Biochemist: A tyrosine on a helix, next to a strand bearing valines, stands out on our target, a DUF2288 domain-containing protein from Pseudomonadota. The binder is a nanobody, numbered sequentially rather than by antibody convention.

Target: MTDTSPLSSADQQLLRAKLNTETARIHWQELQRYFAAGKLISVAAELDLIEVAYQLASDNAAQLQQWLAAGLVQRVQDDQASQWQADEQEFWAVVVRPWVVIQPMKKEAH

Starting binder: QVKLEESGGGSVQTGGSLRLTCAASGRAFSRAVVGWFRQAPGKEREFVSGINATGSSTGYADSVKGRFTISRDNAKNTVDLQMNSLKPEDTAIYYCAAGYLTTDSSAEEWYDYWGQGTQVTVSS

Here is the predicted structure of the unmutated complex.
């Protein structure tokens, strides 16, 4: 019972809620220039976009390195960009300066 | 694709009023953050006012607070800027801009679509 810190846990919840509120639905067309500037980070479907954005905003290098090594988080690659352009893909996107963190929306989910 | 067209510009005397309208064609404008920017001769383009997709949050540059009001009508795909108590220093080309990322509405880098601009001239 000694390891509870409501203030620290509450601060974490507030940041996640802020990132969730700032998450937008966006088409690849509006992301293309951020790809060209090298600002896009993609998140694999099995991860929670808000959790990735939270850890990025919190500068948790260890967690980010694990996701990068596993290929679950990565800078958007040329072949991905070409496919998404062709598919007119939609994304959930949230800004964590200087990055735009994106996760493809599943077409079957509509 | 969103295409933006500003209207309502013109010449007025100091103390006058103008209403600018940004009309959009295309889809998903109701999900866009919209900003008004202005550029006077010899100056950098500066933020004037912004409004989020639902209209629940608005922002204003300090120089226009209390004089300008931004509003939107998503059924008509328009955003208006009501400009009251106009001053000569308000003279500029006014640009409407739209973007889809929810972040600082005053930063030009987050806007994807821009109108061609409309001239506002305020004489002494």
């Amino acid at each position: 019972m000694t390891d509870t810190s409501p203030l620290s846990s509450a601060d974490q919840q507030l940041l996640r809620a802020k990132l969730n509120t700032e998450t937008a639905r966006i088409h690849w067309q509006e992301l293309q220039r951020y790809f060209a500037a090298g600002k896009l980070i993609s998140v694999a479907a099995e991860l929670d976009l808000i959790e990735v954005a939270y850890q990025l905003a919190s500068d948790n290098a260890a967690q980010l390195q694990q996701w990068l090594a596993a290929g679950l988080v990565q800078r958007v690659q040329d072949d991905q960009a070409s496919q998404w352009q062709a598919d007119e893909q939609e994304f959930w996107a949230v800004v964590v300066r200087p990055w735009v963190v994106i996760q493809p929306m599943k077409k079957e989910a509509h | 694709q969103v295409k933006l067209e500003e209207s309502g510009g013109g010449s007025v005397q100091t103390g006058g009023s103008l209403r600018l309208t940004c009309a959009a064609s295309g889809r998903a404008f109701s999900r866009a953050v919209v900003g008004w920017f202005r550029q006077a001769p010899g100056k950098e383009r500066e933020f004037v006012s912004g409004i989020n997709a639902t209209g629940s949050s608005t922002g204003y540059a300090d120089s226009v607070k209390g004089r300008f009001t931004i509003s939107r009508d998503n059924a008509k795909n328009t955003v208006d800027l009501q400009m009251n108590s106009l001053k000569p220093e308000d003279t500029a080309i006014y640009y409407c801009a739209a973007g889809y990322l929810t972040t600082d509405s005053s930063a030009e880098e987050w806007y994807d679509y821009w109108g061609q601009g409309t001239q506002v001239t305020v004489s002494s």

How do they meet?

Structural biologist: Mostly through the binder's CDR3 loop. Its L101 and W110 rest against that tyrosine, the target's Y34, and against target V95 and V100, with charged residues such as target E30, R33 and R97 nearby. Every structure here, and every gain, loss or tie, is a computational estimate rather than a measurement.

Biochemist: Tell me whether Y100K with T103I affects binding.

Structural biologist: It seems to: predicted binding weakens sharply. Originally, binder Y100 lies against target I26 and E30, and T103 against target V95. The variant cannot be placed reliably, so its contacts are unknown. Lysine may be a poor substitute for a flat ring, but neither swap is tested alone.

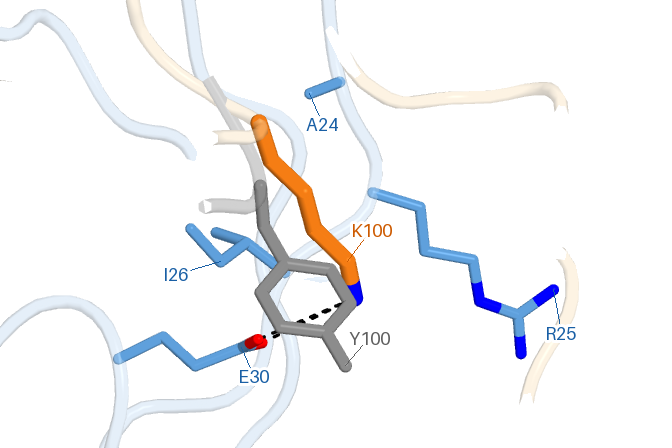
Y100K near target A24, R25, I26 and E30, with the old side chain gray, the new one orange and target residues blue. The close-ups each come from a single predicted structure, whose polar contacts are dashed; only those that persist from model to model count as bonds in the text.

Biochemist: Do R31N, Y100W and L101D leave binding intact?

Structural biologist: No, the prediction is severe impairment, with no dependable binding geometry. In the starting design, CDR1's R31 hydrogen-bonds to the backbone of target R25, while L101 nestles among target I26, Y34, V95 and V100. Burying aspartate in that greasy patch is plausibly costly, though the other swaps may contribute.

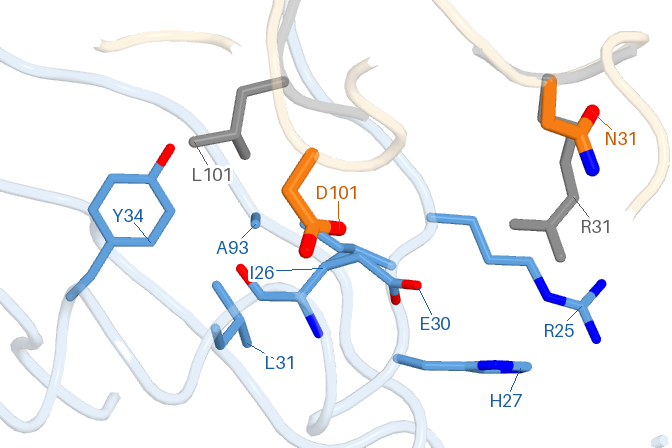
L101D and R31N, laid onto the earlier design's pose, near target R25, I26, E30 and Y34.

Biochemist: Does the variant with T102H, E109Q and Y111Q weaken or strengthen the association?

Structural biologist: It is predicted to weaken it greatly. Binder T102 originally touches target E22, E109 forms a salt bridge with target R97, and Y111 makes a backbone hydrogen bond to target R33. Glutamine cannot keep a salt bridge, but the modelled arrangement is too uncertain to assign blame.

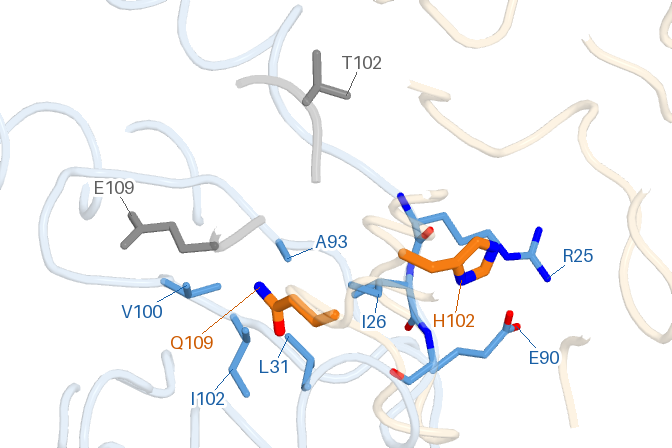
E109Q and T102H, laid onto the earlier design's pose, with target R25, I26, A93 and V100.

Biochemist: Is binding enhanced by A53W with T102W?

Structural biologist: Yes, enhanced in the prediction. In CDR2, A53 has no steady contact, whereas W53 spreads across target E22, T23 and A24. W102 keeps the contact with target E22. The added ring surface probably outweighs the backbone hydrogen bonds lost at binder E109 and Y111. This becomes the current lead.

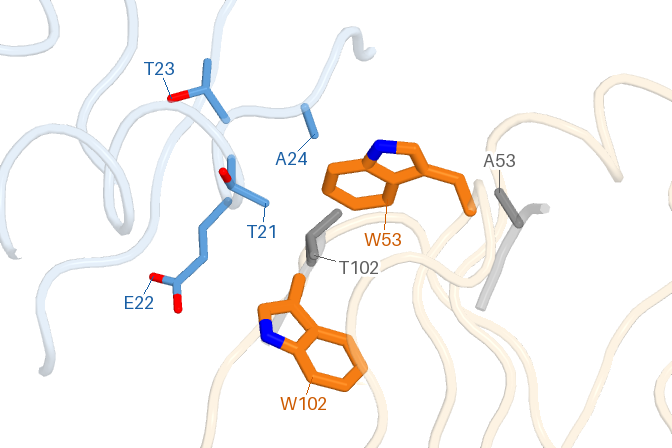
A53W and T102W beside target T21, E22, T23 and A24.

Biochemist: Is binding worse or better when S56G, T103S and D112P are added?

Structural biologist: Better, as computed. Binder position 56 stays off the target. S103 settles against target V95, which threonine only grazes in the current lead. P112 trades a salt bridge with target R33 for close contact, and binder Y113 regains its hydrogen bond to target E30. Proline may steady the loop, though credit is shared. All three carry forward.

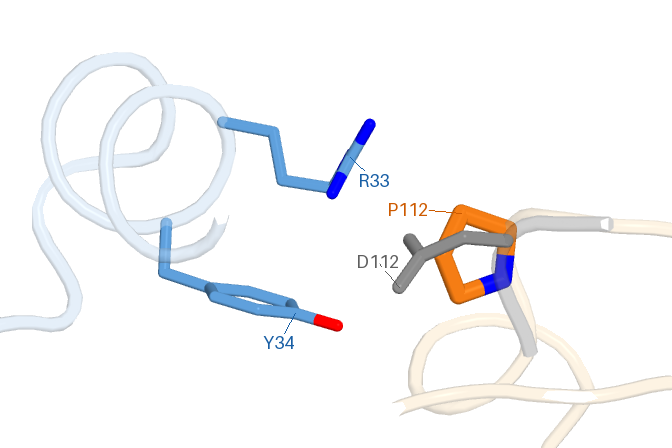
D112P beside target R33 and Y34.

Biochemist: Tell me whether N52S with G99S affects binding.

Structural biologist: Apparently so: modelled binding falls steeply. Binder N52 only brushes target T21, S52 loses even that, and position 99 has no steady contact either way. Elsewhere, binder Y100 leaves target I26 and binder D104 loses a salt bridge to target K18. The swaps' own contacts explain little, so loop shape may be involved.

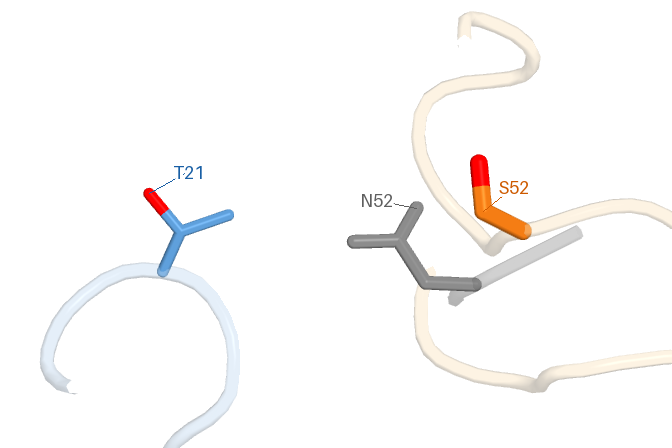
N52S near target T21.

Biochemist: Do R31H and Y113E leave binding intact?

Structural biologist: No, they impair predicted binding. In the current lead, R31 lies along target R25, despite their like charges, and forms a salt bridge with target E90. Y113 rests on target E30 and hydrogen-bonds to it. Neither replacement holds a contact. Histidine probably lacks the reach, and glutamate would face another acid.

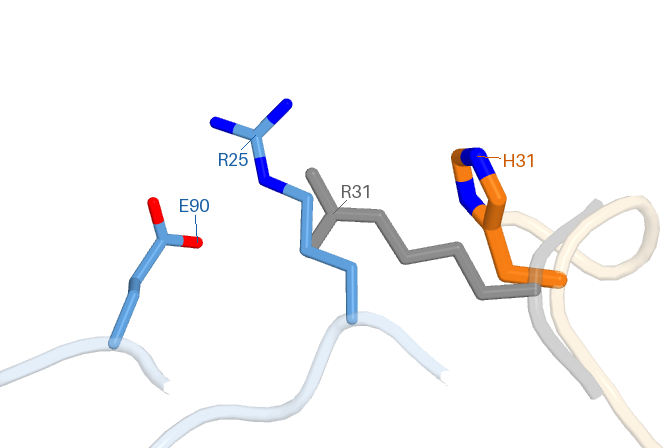
R31H near target R25 and E90.

Biochemist: Do G99S, S105F and E109D together weaken or strengthen the association?

Structural biologist: Neither, by the prediction. Binder S99 skims target Y34, F105 gives up serine's hydrogen bond to target R97, and the shorter D109 loses glutamate's salt bridge, by now with target K39. New contacts may compensate, including binder W102 with target T21. G99S being tolerated here casts suspicion on N52S earlier. The current lead stays.

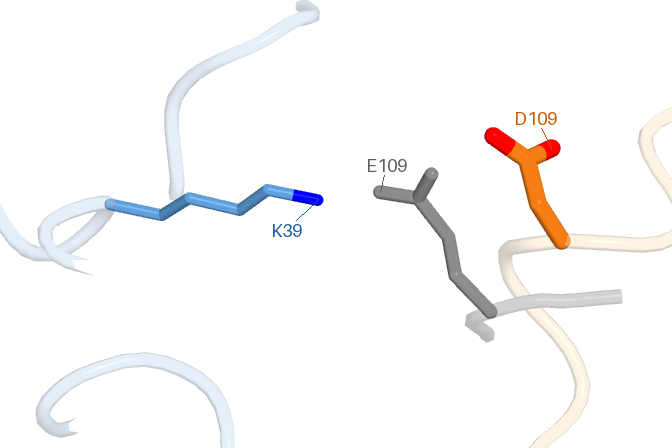
E109D near target K39.

Biochemist: Is binding enhanced by N52G with Y113F?

Structural biologist: No, it is predicted to be greatly diminished. G52 loses the faint touch on target T21. F113, lacking the hydroxyl, cannot hydrogen-bond to target E30 and scarcely meets it. That hydroxyl may matter, but this is also another setback involving binder N52.

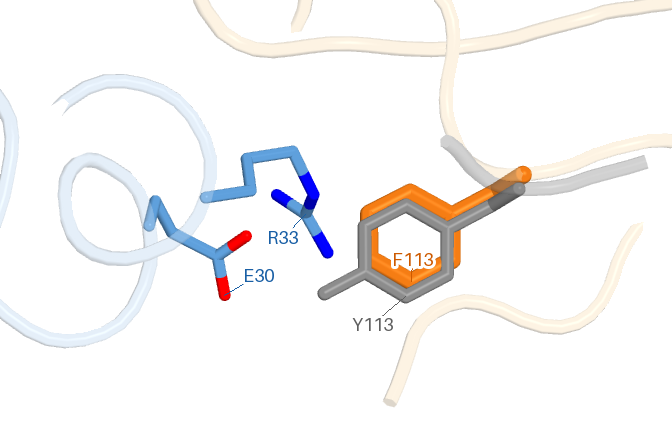
Y113F near target E30 and R33.

Biochemist: Is binding worse or better with W53S, S103T and W110Q?

Structural biologist: Far worse, as modelled. Binder W53 covers target E22, T23 and A24, and W110 covers target Y34, V95 and V100; their smaller polar replacements hold neither patch. T103 still meets target V95, so the missing rings are the likelier cause.

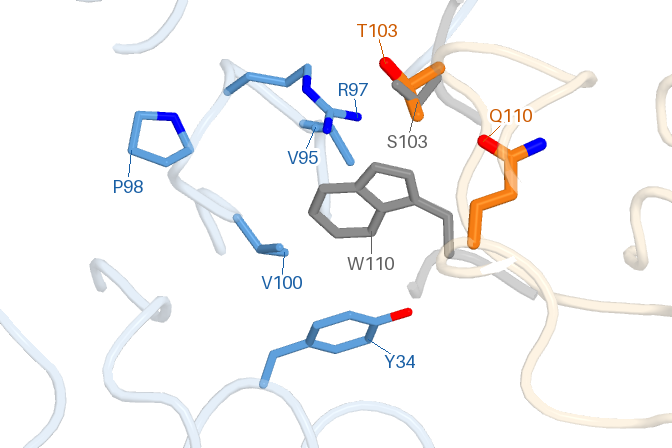
W110Q and S103T near target Y34, V95, R97 and V100.

Biochemist: Tell me whether R31Q with Y100E affects binding.

Structural biologist: It seems to: computed binding weakens. Q31 loses arginine's contacts with target R25 and E90. Binder E100 still lies against target I26 and E30, as tyrosine does, but brings a negative charge next to E30. Both repulsion and the lost salt bridge could contribute.

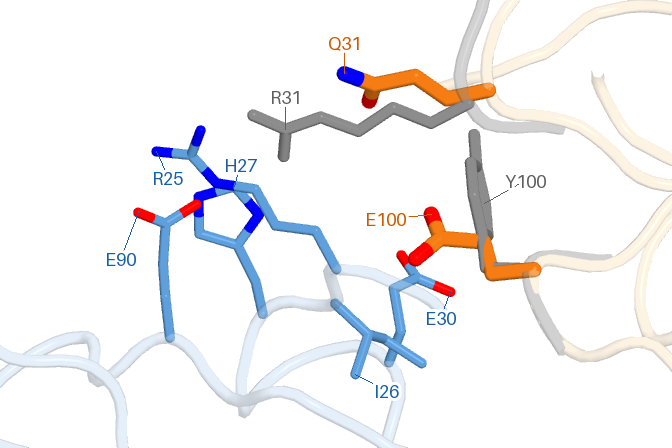
Y100E and R31Q near target R25, I26, E30 and E90.

Biochemist: Do S103I and Y113V leave binding intact?

Structural biologist: No, predicted binding suffers badly. Unlike serine, I103 does not sit against target V95 and only grazes target R97. V113 loses tyrosine's hold on target E30 entirely. Isoleucine may be too bulky for its spot, and valine too short for its own.

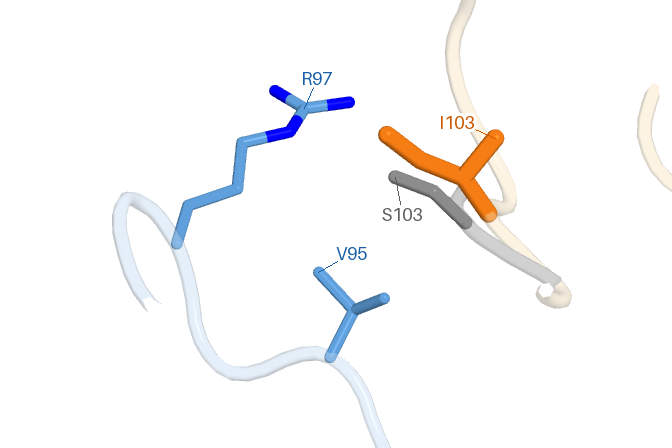
S103I near target V95 and R97.

Biochemist: Does Y100F with S105F weaken or strengthen the association?

Structural biologist: It strengthens it, in the prediction. Binder F100 keeps tyrosine's contacts with target I26 and E30, suggesting the hydroxyl is dispensable. F105 lets go of target R97, while binder W102 gains target T21, as in the previous S105F variant. The contacts don't fully explain the gain, especially as binder D104's salt bridge to target K18 disappears. Both swaps join the current lead.

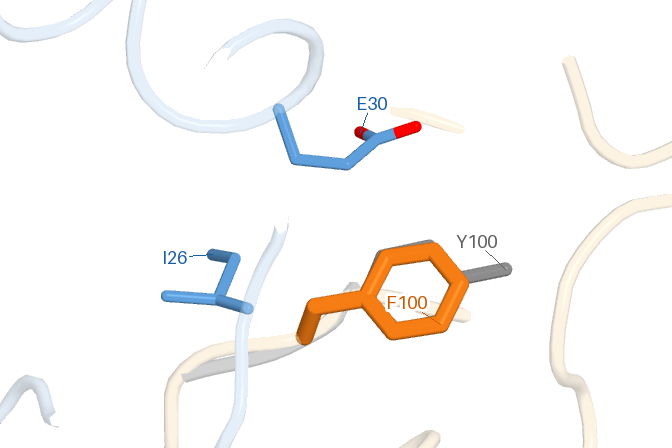
Y100F against target I26 and E30.

Biochemist: Is binding enhanced by A107F with P112V?

Structural biologist: No, the computed binding is much diminished. Binder F107 reaches target R97, which alanine does not, and V112 touches target R33 as proline does. The contacts don't account for the drop; losing proline's backbone constraint is one possibility.

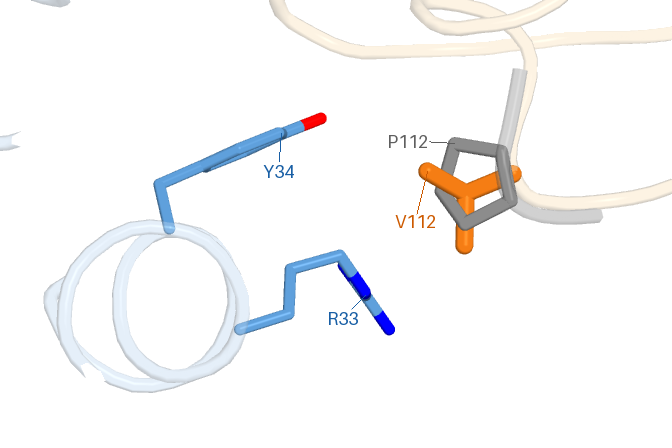
P112V beside target R33 and Y34.

Biochemist: Is binding worse or better with L101V and W102N?

Structural biologist: Much worse, by the prediction. Binder V101 keeps target Y34 and V95 but, being shorter than leucine, misses target I26 and V100. N102 gives up tryptophan's contacts with target T21 and E22 and only brushes target V95. The loop probably fills the surface less well.

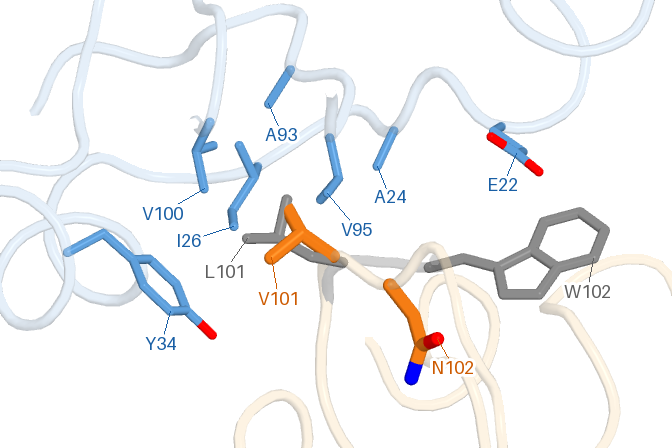
L101V and W102N near target E22, I26, Y34, V95 and V100.

Biochemist: Tell me whether W53E with A107D affects binding.

Structural biologist: It appears to: predicted binding weakens. Binder E53 loses the ring's contacts with target E22, T23 and A24. D107 gains a salt bridge to target R97, which alanine cannot offer, but that seemingly fails to repay the loss.

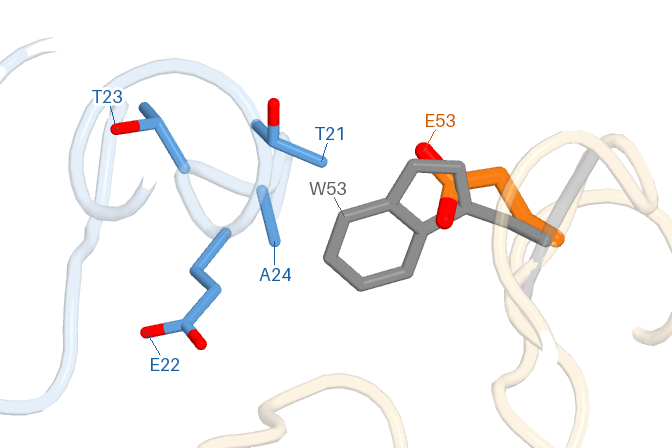
W53E near target T21, E22, T23 and A24.

Biochemist: Do L101I, S103H and Y113R leave binding intact?

Structural biologist: No, they are predicted to impair it heavily, and no trustworthy placement emerges. In the current lead, L101 fills the hydrophobic patch, S103 meets target V95, and Y113 bonds to target E30. Altered branching, added bulk or the lost tyrosine could each be responsible.

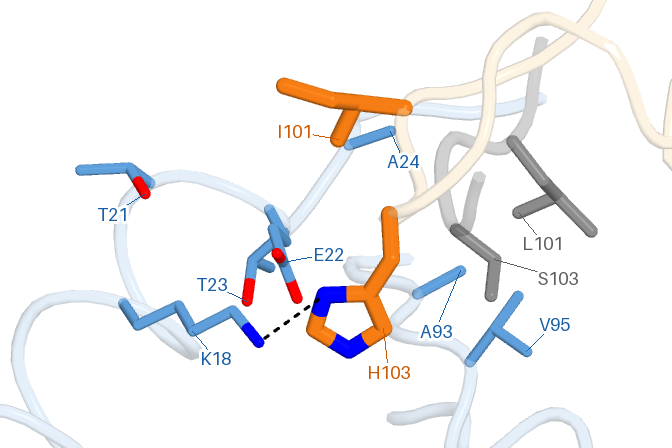
L101I and S103H near target T21, E22, A24, A93 and V95.

Biochemist: Which design comes out best overall?

Structural biologist: The one carrying A53W, S56G, Y100F, T102W, T103S, S105F and D112P. Its predicted binding is far better than the starting design's, and its interface is modelled with confidence.

Final binder: QVKLEESGGGSVQTGGSLRLTCAASGRAFSRAVVGWFRQAPGKEREFVSGINWTGGSTGYADSVKGRFTISRDNAKNTVDLQMNSLKPEDTAIYYCAAGFLWSDFSAEEWYPYWGQGTQVTVSS

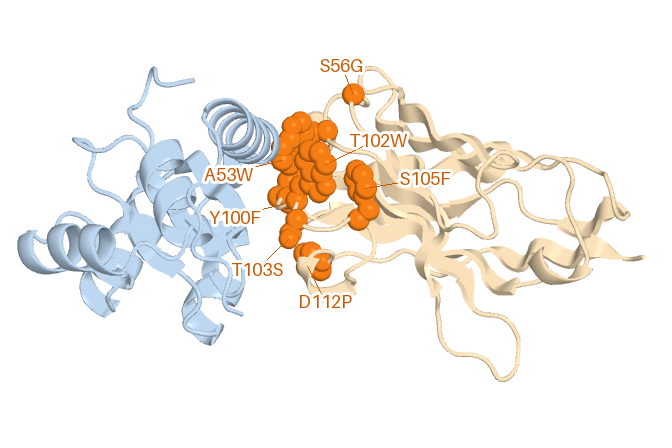
The final complex, with the target pale blue, the binder pale orange and side chains that differ from the start as orange spheres.

Biochemist: So what does this target want from a binder?

Structural biologist: The predictions favor a hydrophobic center, with binder L101 and W110 against target Y34, V95 and V100, and phenylalanine at binder position 100 against target I26 and E30. They favor tryptophans at binder positions 53 and 102 to cover target T21 through A24, a small serine at 103 and proline at 112. Around the edge, binder Y113 offers its hydroxyl to target E30, R31 pairs with target E90, and E109 with target K39, although that last bridge seems negotiable. Binder N52 looks worth keeping despite its slight contact.

Because the swaps come in groups, each preference is an inference. Still, the predictions argue against charges at binder positions 100 and 101, reshaping L101, bulk at 103, replacing Y113, and trading the tryptophans for smaller polar side chains.